The target is a phosphoesterase from Weissella.

Target sequence: MDYLLVSDAHGDIGILRQLFTTYRGKVTAMFYAGDSELLARDAVFNDVQTVGGNMDYDPAFAEDVLYVDDLSRIFMAHGHRYDTNYTLDALLAAGQKRDADFIVTGHTHQLGVEWFGETLVINPGSISAPRGQYRDIGGTYAILTVTETNIEVTFFDRQMNPVPHLSFNWQK

Starting nanobody binder (both chains are numbered sequentially): QVQLQESGGGLVQAGGSLRLSCAASGNTISNYAVGWYRQAPGKEREFVAGIFYDSTNYADSVKGRFTISRDNAKNTVYLQMNSLKPEDTAVYYCAAERLLVGMEYWGQGTQVTVSS

The predicted pose of the binder on its target:
């Protein structure tokens, strides 16, 4: 099962349209982890699991999502209400309370992956305003791939090419 | 709080080898993105090599000559530097970053000098 993970576009609706149109019907589910600066009812979010971030003022945005299928329990929140610029503790606690296999977050604009026991926390980075050591890629998104035996996370650039040395693979 | 201490620098002739060590204390860094950076006099600090889980990355100028590795039991990251050139002369810094939170720690640096 493949899951598209995108975050922190900050008004760049063009890239969101391109990504969600390209991957619709080609992945199991699509996720947007907040800070679009758009309206929750914007058609770009059709068939996208979406949360609001700290720069989203439309109250119709969800604060969090729990997505469940046959292989995965995915908890998603932007992170701004969990102090993720300073700690992962509150976000991790919220996801683990829901028995999440995967926690998807944004807010920091920094791509990354980290295991906490059997829970994987993933930030796809900002698609439009990246920060940290990988900011020179010029924006990123991720694909999480889950099988009965394997977990893979690959980061992509805005041209939809895999980023060298940012593909990770683990056995269940 | 993480503290990083570099060691293994020194004076070496061109074509020689050195092994740098970055020992961490205060917390484990096995989940951190760890990198080596260098700064020559009058130049900006530049990326040399990085390791994050099993993924490694190298600057083009050092590919094939330098190898980054990690020993999680010792909480230490290494930079094996072979076929050294005078242009490798710099202060070498270790940095560790917890990517998901953006916390970043730097060592004080170790001098590497390559004579012709």
């Amino acid at each position: 099962m493949d899951y598209l993970l995108v975050s922190d576009a900050h008004g760049d609706i063009g890239i969101l349209r391109q990504l969600f149109t390209t991957y619709r019907g080609k992945v199991t589910a699509m996720f947007y982890a907040g800070d679009s600066e758009l309206l929750a009812r914007d058609a770009v979010f059709n068939d996208v699991q979406t949360v609001g971030g700290n720069m989203d003022y439309d109250p119709a945005f969800a604060e969090d999502v729990l997505y469940v299928d046959d292989l995965s329990r995915i908890f998603m929140a932007h992170g701004h209400r969990y102090d993720t610029n300073y700690t992962l503790d509150a976000l991790l606690a919220a996801g683990q309370k829901r028995d999440a296999d995967f926690i998807v977050t944004g807010h920091t604009h920094q791509l990354g992956v980290e295991w906490f026991g059997e829970t994987l926390v993933i930030n796809p980075g900002s698609i439009s305003a990246p920060r940290g050591q990988y900011r020179d890629i010029g924006g990123t998104y991720a694909i999480l791939t889950v099988t009965e035996t394997n977990i893979e996370v690959t980061f992509f650039d805005r041209q939809m090419n895999p980023v060298p040395h940012l593909s990770f693979n683990w056995q269940k | 709080q993480v503290q990083l201490q570099e060691s293994g620098g020194g004076l070496v002739q061109a074509g020689g080898s050195l092994r740098l060590s970055c020992a961490a204390s205060g917390n484990t860094i096995s989940n951190y993105a760890v990198g080596w950076y260098r700064q020559a006099p009058g130049k900006e600090r530049e990326f040399v090599a990085g390791i994050f889980y099993d993924s490694t990355n190298y600057a083009d100028s050092v590919k094939g000559r330098f190898t980054i590795s990690r020993d999680n039991a010792k909480n230490t990251v290494y930079l094996q530097m072979n076929s050294l050139k005078p242009e490798d002369t710099a202060v070498y810094y270790c940095a560790a970053e917890r990517l998901l939170v953006g916390m970043e720690y730097w060592g004080q640096g170790t001098q590497v000098t390559v004579s012709s």

All structures and outcomes here are model predictions, untested by experiment.

## Mutant 1

When A33D+Y53H+N57H is introduced into the starting binder, predicted binding declines sharply. Originally, A33 in CDR1 grazes target Q133. In CDR2, Y53 rests on target V113 and hydrogen-bonds to the W115 backbone, while N57 lies against target H165. The mutant cannot be placed reliably, so no one substitution can be blamed.

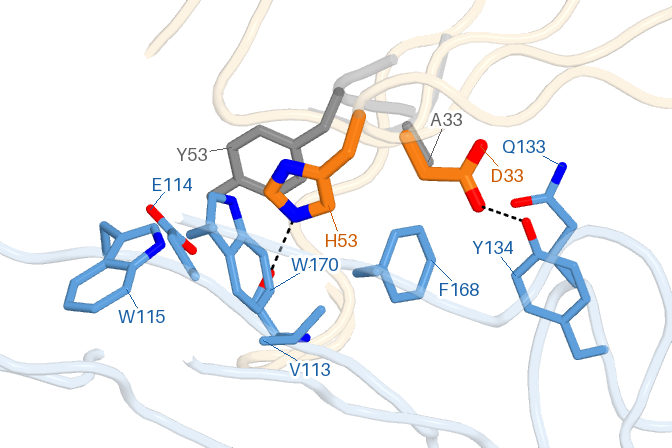
Y53H and A33D near target V113, W115 and Q133, with old side chains gray, new ones orange and target residues blue. Dashes in these pictures mark polar contacts in a single prediction; a bond that most other predictions lack is treated as absent in the text.

## Mutant 2

If L99M is engineered into CDR3, the target is expected to find the binder an essentially unchanged partner. Methionine keeps the backbone hydrogen bond to target Q110 and the contact with Y134, trading G112 and Q133 for L111. One flexible or branched hydrophobic side chain seems as good as the other here. The starting design remains the running best.

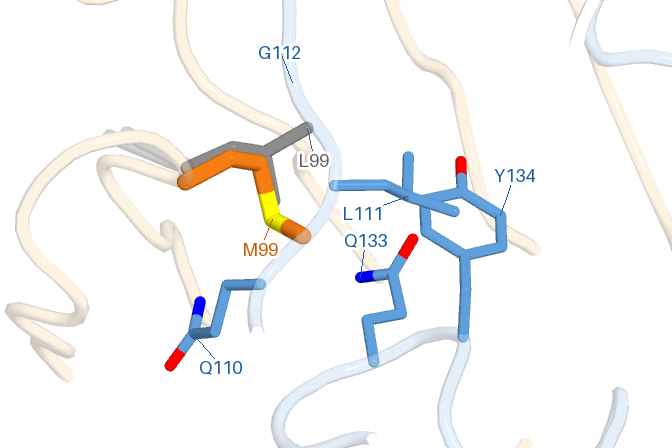
L99M beside target Q110, L111, G112 and Y134.

## Mutant 3

For F52P+T56I+V101Y, the predicted verdict is strongly unfavorable. Binder F52 ordinarily covers target V113 and F168, T56 brushes H165, and V101 sits against Y86, T87 and L88. No dependable binding mode emerges. Proline removes an aromatic surface and constrains the CDR2 backbone, but either companion substitution could also be responsible.

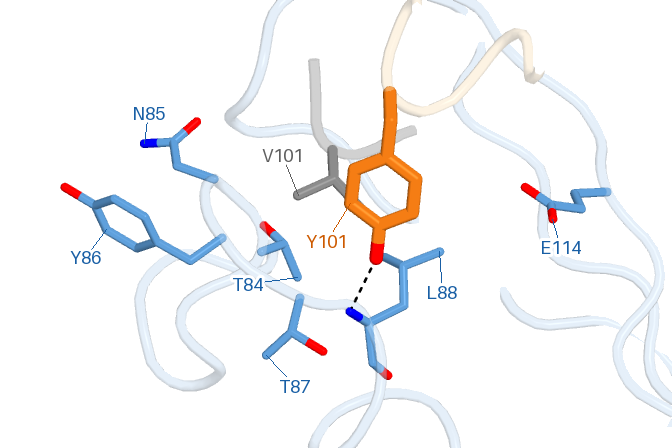
V101Y near target Y86, T87 and L88.

## Mutant 4

The thing to know about L99T+L100R+G102H is that it greatly weakens the modelled interaction. Binder L99 and L100 normally meet target G112, with L100 also reaching L88, E114, V121 and N123; G102 only skims Q110. The mutant's position is uncertain. Replacing both leucines with polar or charged residues plausibly spoils the hydrophobic center of CDR3.

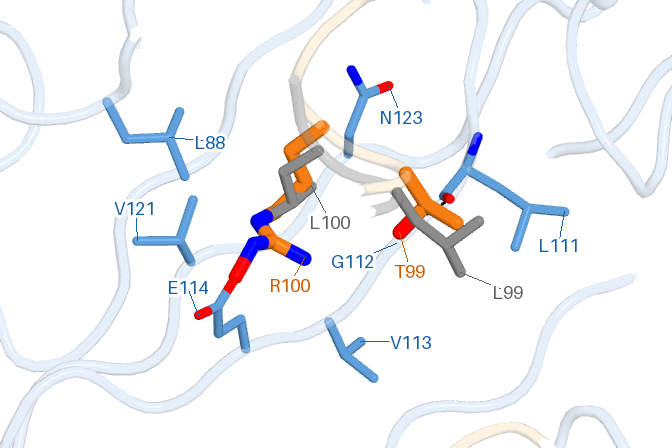
L100R and L99T near target L88, G112, E114 and V121.

## Mutant 5

With V101F alone, predicted binding worsens. Valine fits against target Y86, T87 and L88, whereas the phenylalanine mutant has no trustworthy placement. The ring may be too bulky for this binder's arrangement.

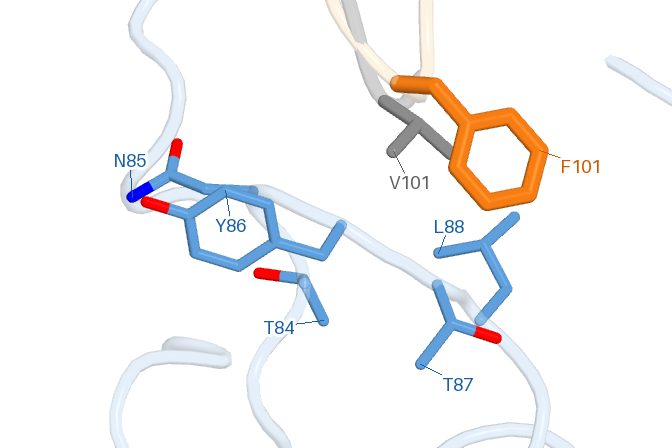
V101F beside target Y86, T87 and L88.

## Mutant 6

When Y53K is introduced into the running best, computed binding falls steeply. Tyrosine supplies ring contact with target V113 and a hydrogen bond to the W115 backbone. The lysine mutant finds no convincing position, suggesting that the starting arrangement relies on those interactions.

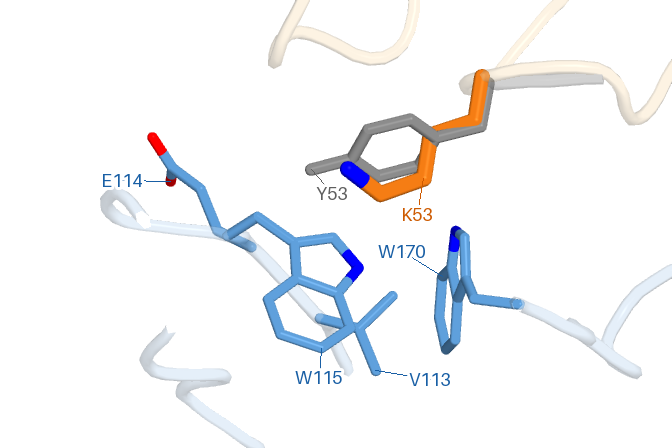
Y53K, overlaid on the earlier design's pose, near target V113 and W115.

## Mutant 7

If F52L+V101F+M103E is engineered into the binder, the target is predicted to find it a much tighter partner. The binder shifts. L52 leaves target V113, keeps F168, and gains both packing and a backbone hydrogen bond with W170. Binder S55 now engages target N169 and W170, and framework F47 reaches H165. F101 lies on target T87 and L88, while position 103 swaps a marginal contact with Y86 for one with Q133.

Closer engagement of the target's F168 to W170 strand may explain the gain, though no substitution earns individual credit. V101F, unfavorable alone, is accommodated in this combination, which becomes the running best.

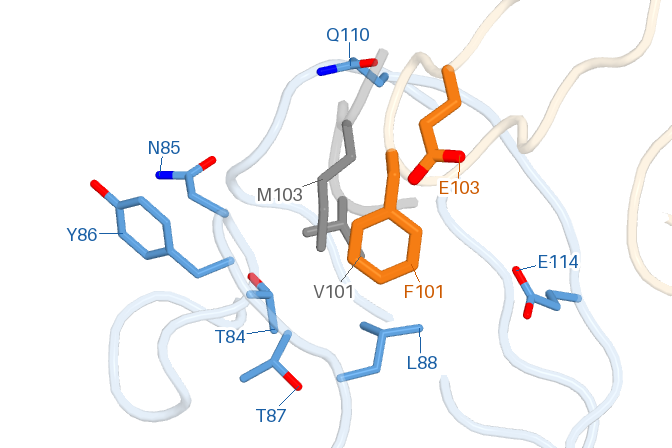
V101F and M103E near target Y86, T87, L88 and Q110.

## Mutant 8

Looking at Y53N+F101Y+E104D, the computed verdict is very unfavorable. Asparagine still touches target W115 but loses tyrosine's hydrogen bond to its backbone and the contact with W170. Y101 keeps target L88 but loses T87, and position 104 remains peripheral. Reduced coverage on both sides of the interface probably contributes.

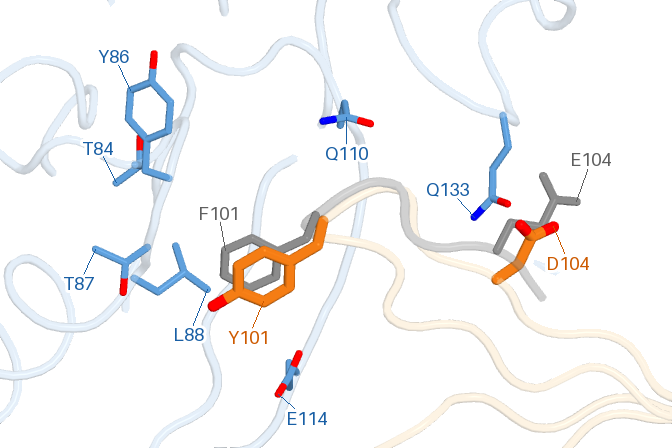
F101Y and E104D near target T87, L88 and Q133.

## Mutant 9

Y53F+E97D+L99Y is predicted to weaken the interaction substantially. In the running best, Y53 hydrogen-bonds to the target W115 backbone, E97 bonds to Q133 and Y134, and L99 nestles against G112 and Y134. The mutant cannot be positioned with confidence, leaving the missing hydroxyl, the shortened acid and the added bulk all as possible causes.

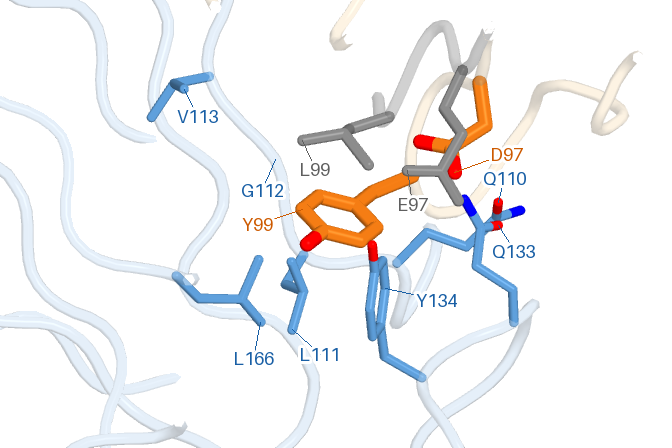
L99Y and E97D, overlaid on the earlier design's pose, near target G112, Q133 and Y134.

## Mutant 10

With Y53K+D54T+L99M in the binder, the predicted verdict is an improvement. K53 gives up the hydrogen bond but still lies against target W115 and W170, a setting that suits lysine's long hydrocarbon stem and positive charge. T54, like D54, hardly reaches W170. M99 retains target G112 and Y134 and extends to F168, while binder L100 regains target L88 and F101 adds Y86.

Y53K was damaging and L99M neutral in the starting design, so the shifted arrangement or the accompanying substitutions apparently matter. All three are carried into the new running best.

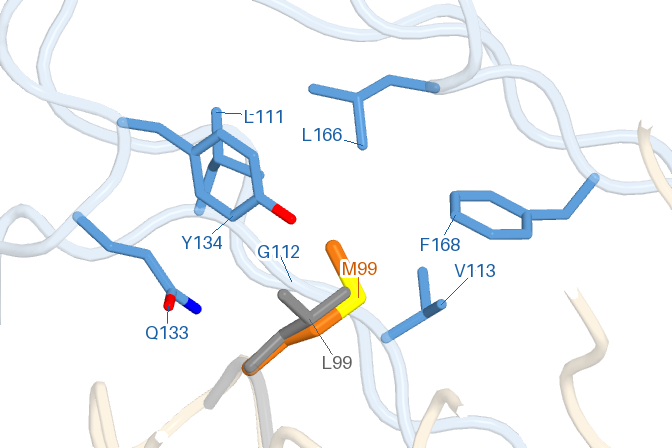
L99M beside target G112, Y134 and F168.

## Mutant 11

When F101L is introduced, predicted binding improves. Leucine keeps target T87 and L88 but releases Y86; binder N31 and E97 also lose packing against target E114 and Q133, respectively. These contacts do not explain the gain, although a smaller hydrophobic side chain may fit more comfortably. This mutant becomes the running best.

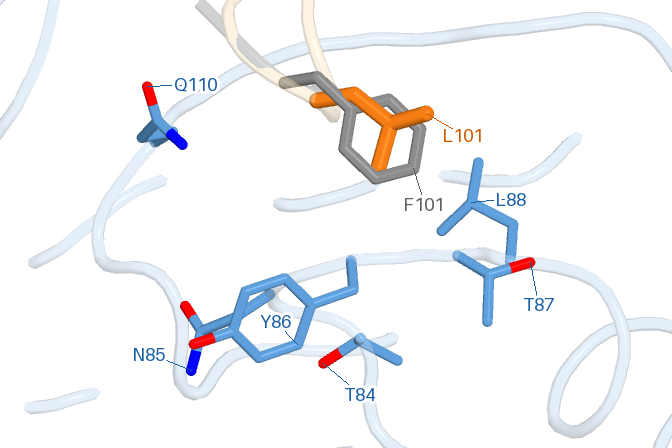
F101L beside target Y86, T87 and L88.

## Mutant 12

If K53Q+M99L+L101F is engineered in, the target is expected to find the binder a far looser partner. Q53 hydrogen-bonds to target W115 but loses W170, L99 falls short of F168, and F101 touches the same residues as leucine. Binder N57 also loses its bond to the target S167 backbone. The new hydrogen bond seems poor compensation, but the three effects cannot be separated.

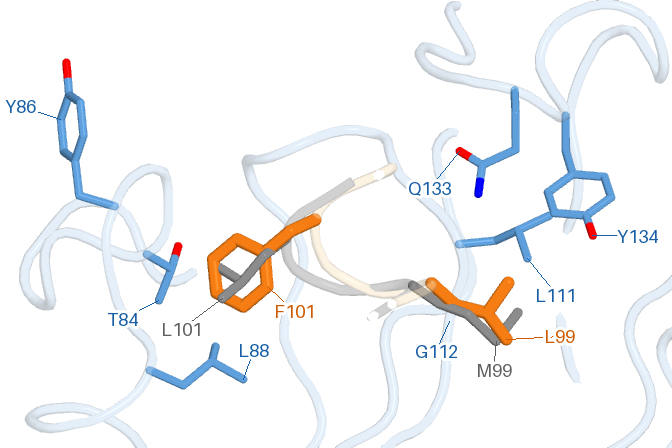
M99L and L101F near target L88, G112 and Y134.

## Mutant 13

For M99T, the modelled verdict is strongly unfavorable. Threonine bonds to the backbone of target L111 but abandons methionine's packing against G112, Y134 and F168. This single substitution suggests that hydrophobic reach matters more here than an added polar bond.

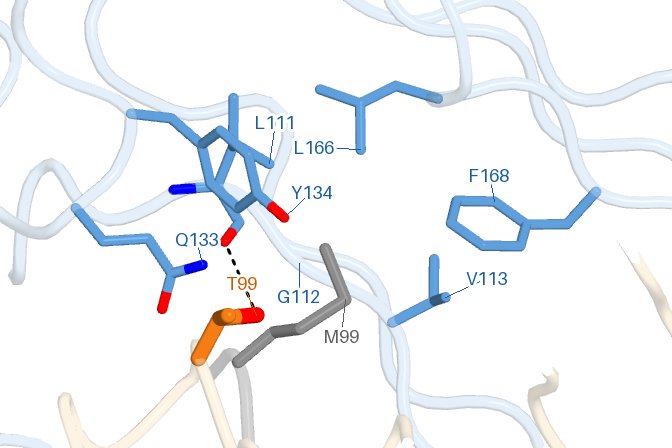
M99T near target L111, G112, Y134 and F168.

## Mutant 14

L100G greatly weakens the predicted interaction. Leucine fills a site formed by target L88, G112, V113, E114, V121 and N123. Glycine makes backbone hydrogen bonds with target T108 and L111 but has no side chain to occupy that space, the likely reason for the loss.

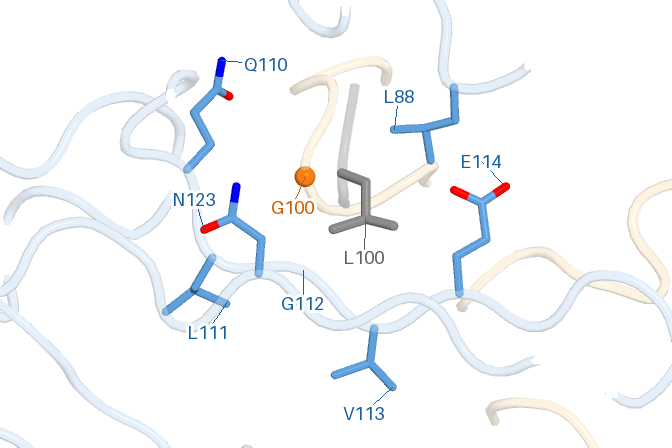
L100G near target L88, G112, V113, E114 and N123.

## Mutant 15

With L101R in the binder, computed binding worsens. Leucine's packing against target T87 and L88 gives way to glancing contacts with L88 and Q110. A long, charged side chain appears ill suited to this small, largely nonpolar surface.

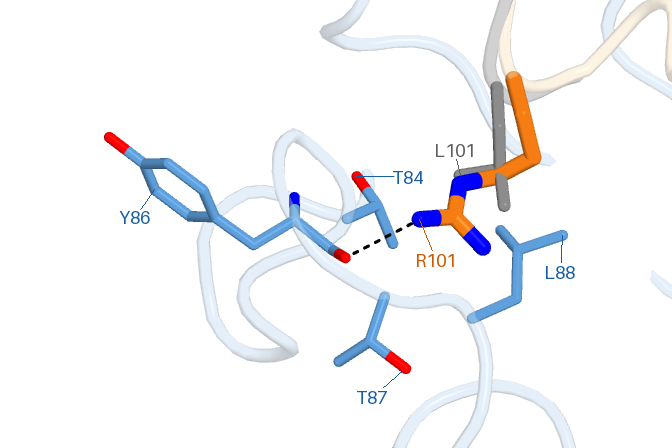
L101R beside target Y86, T87 and L88.

## What the target wants

The best design overall is mutant 11, which carries F52L+Y53K+D54T+L99M+V101L+M103E relative to the start. It has a confidently modelled interface and is predicted to bind far better.

Final sequence: QVQLQESGGGLVQAGGSLRLSCAASGNTISNYAVGWYRQAPGKEREFVAGILKTSTNYADSVKGRFTISRDNAKNTVYLQMNSLKPEDTAVYYCAAERMLLGEEYWGQGTQVTVSS

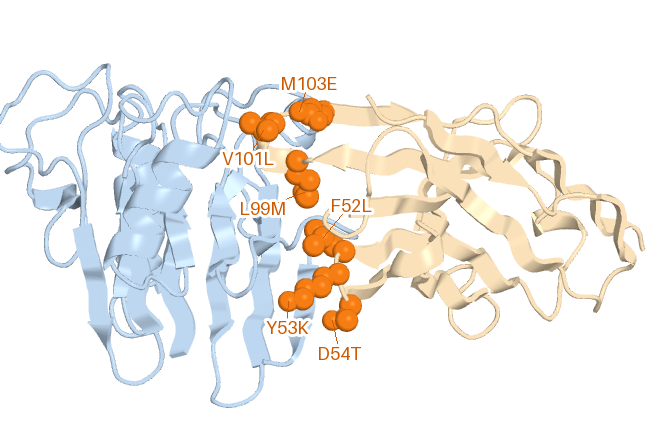
The final complex, with the target pale blue, the binder pale orange and side chains that differ from the start as orange spheres.

The predictions favor a hydrophobic run in the binder's CDR3: methionine at 99 reaching target Y134 and F168, leucine at 100 filling the site around L88 and V121, and leucine at 101 against T87 and L88. Beside it, binder E97 hydrogen-bonds to target Y134 and R98 forms a salt bridge with E114, though neither is tested alone.

In CDR2, the favored arrangement places binder L52 against target F168 and W170, and K53 against W115 and W170, with S55 and N57 bonding to the target backbone at N169 and S167. Support for L52 and K53 comes only from combined substitutions, and lysine fares badly in the starting arrangement.

The predictions argue against a short polar residue at binder position 99, removing the side chain at 100, and arginine or an aromatic ring in place of leucine at 101. Throughout, new hydrogen bonds appear to be a poor exchange for lost hydrophobic packing.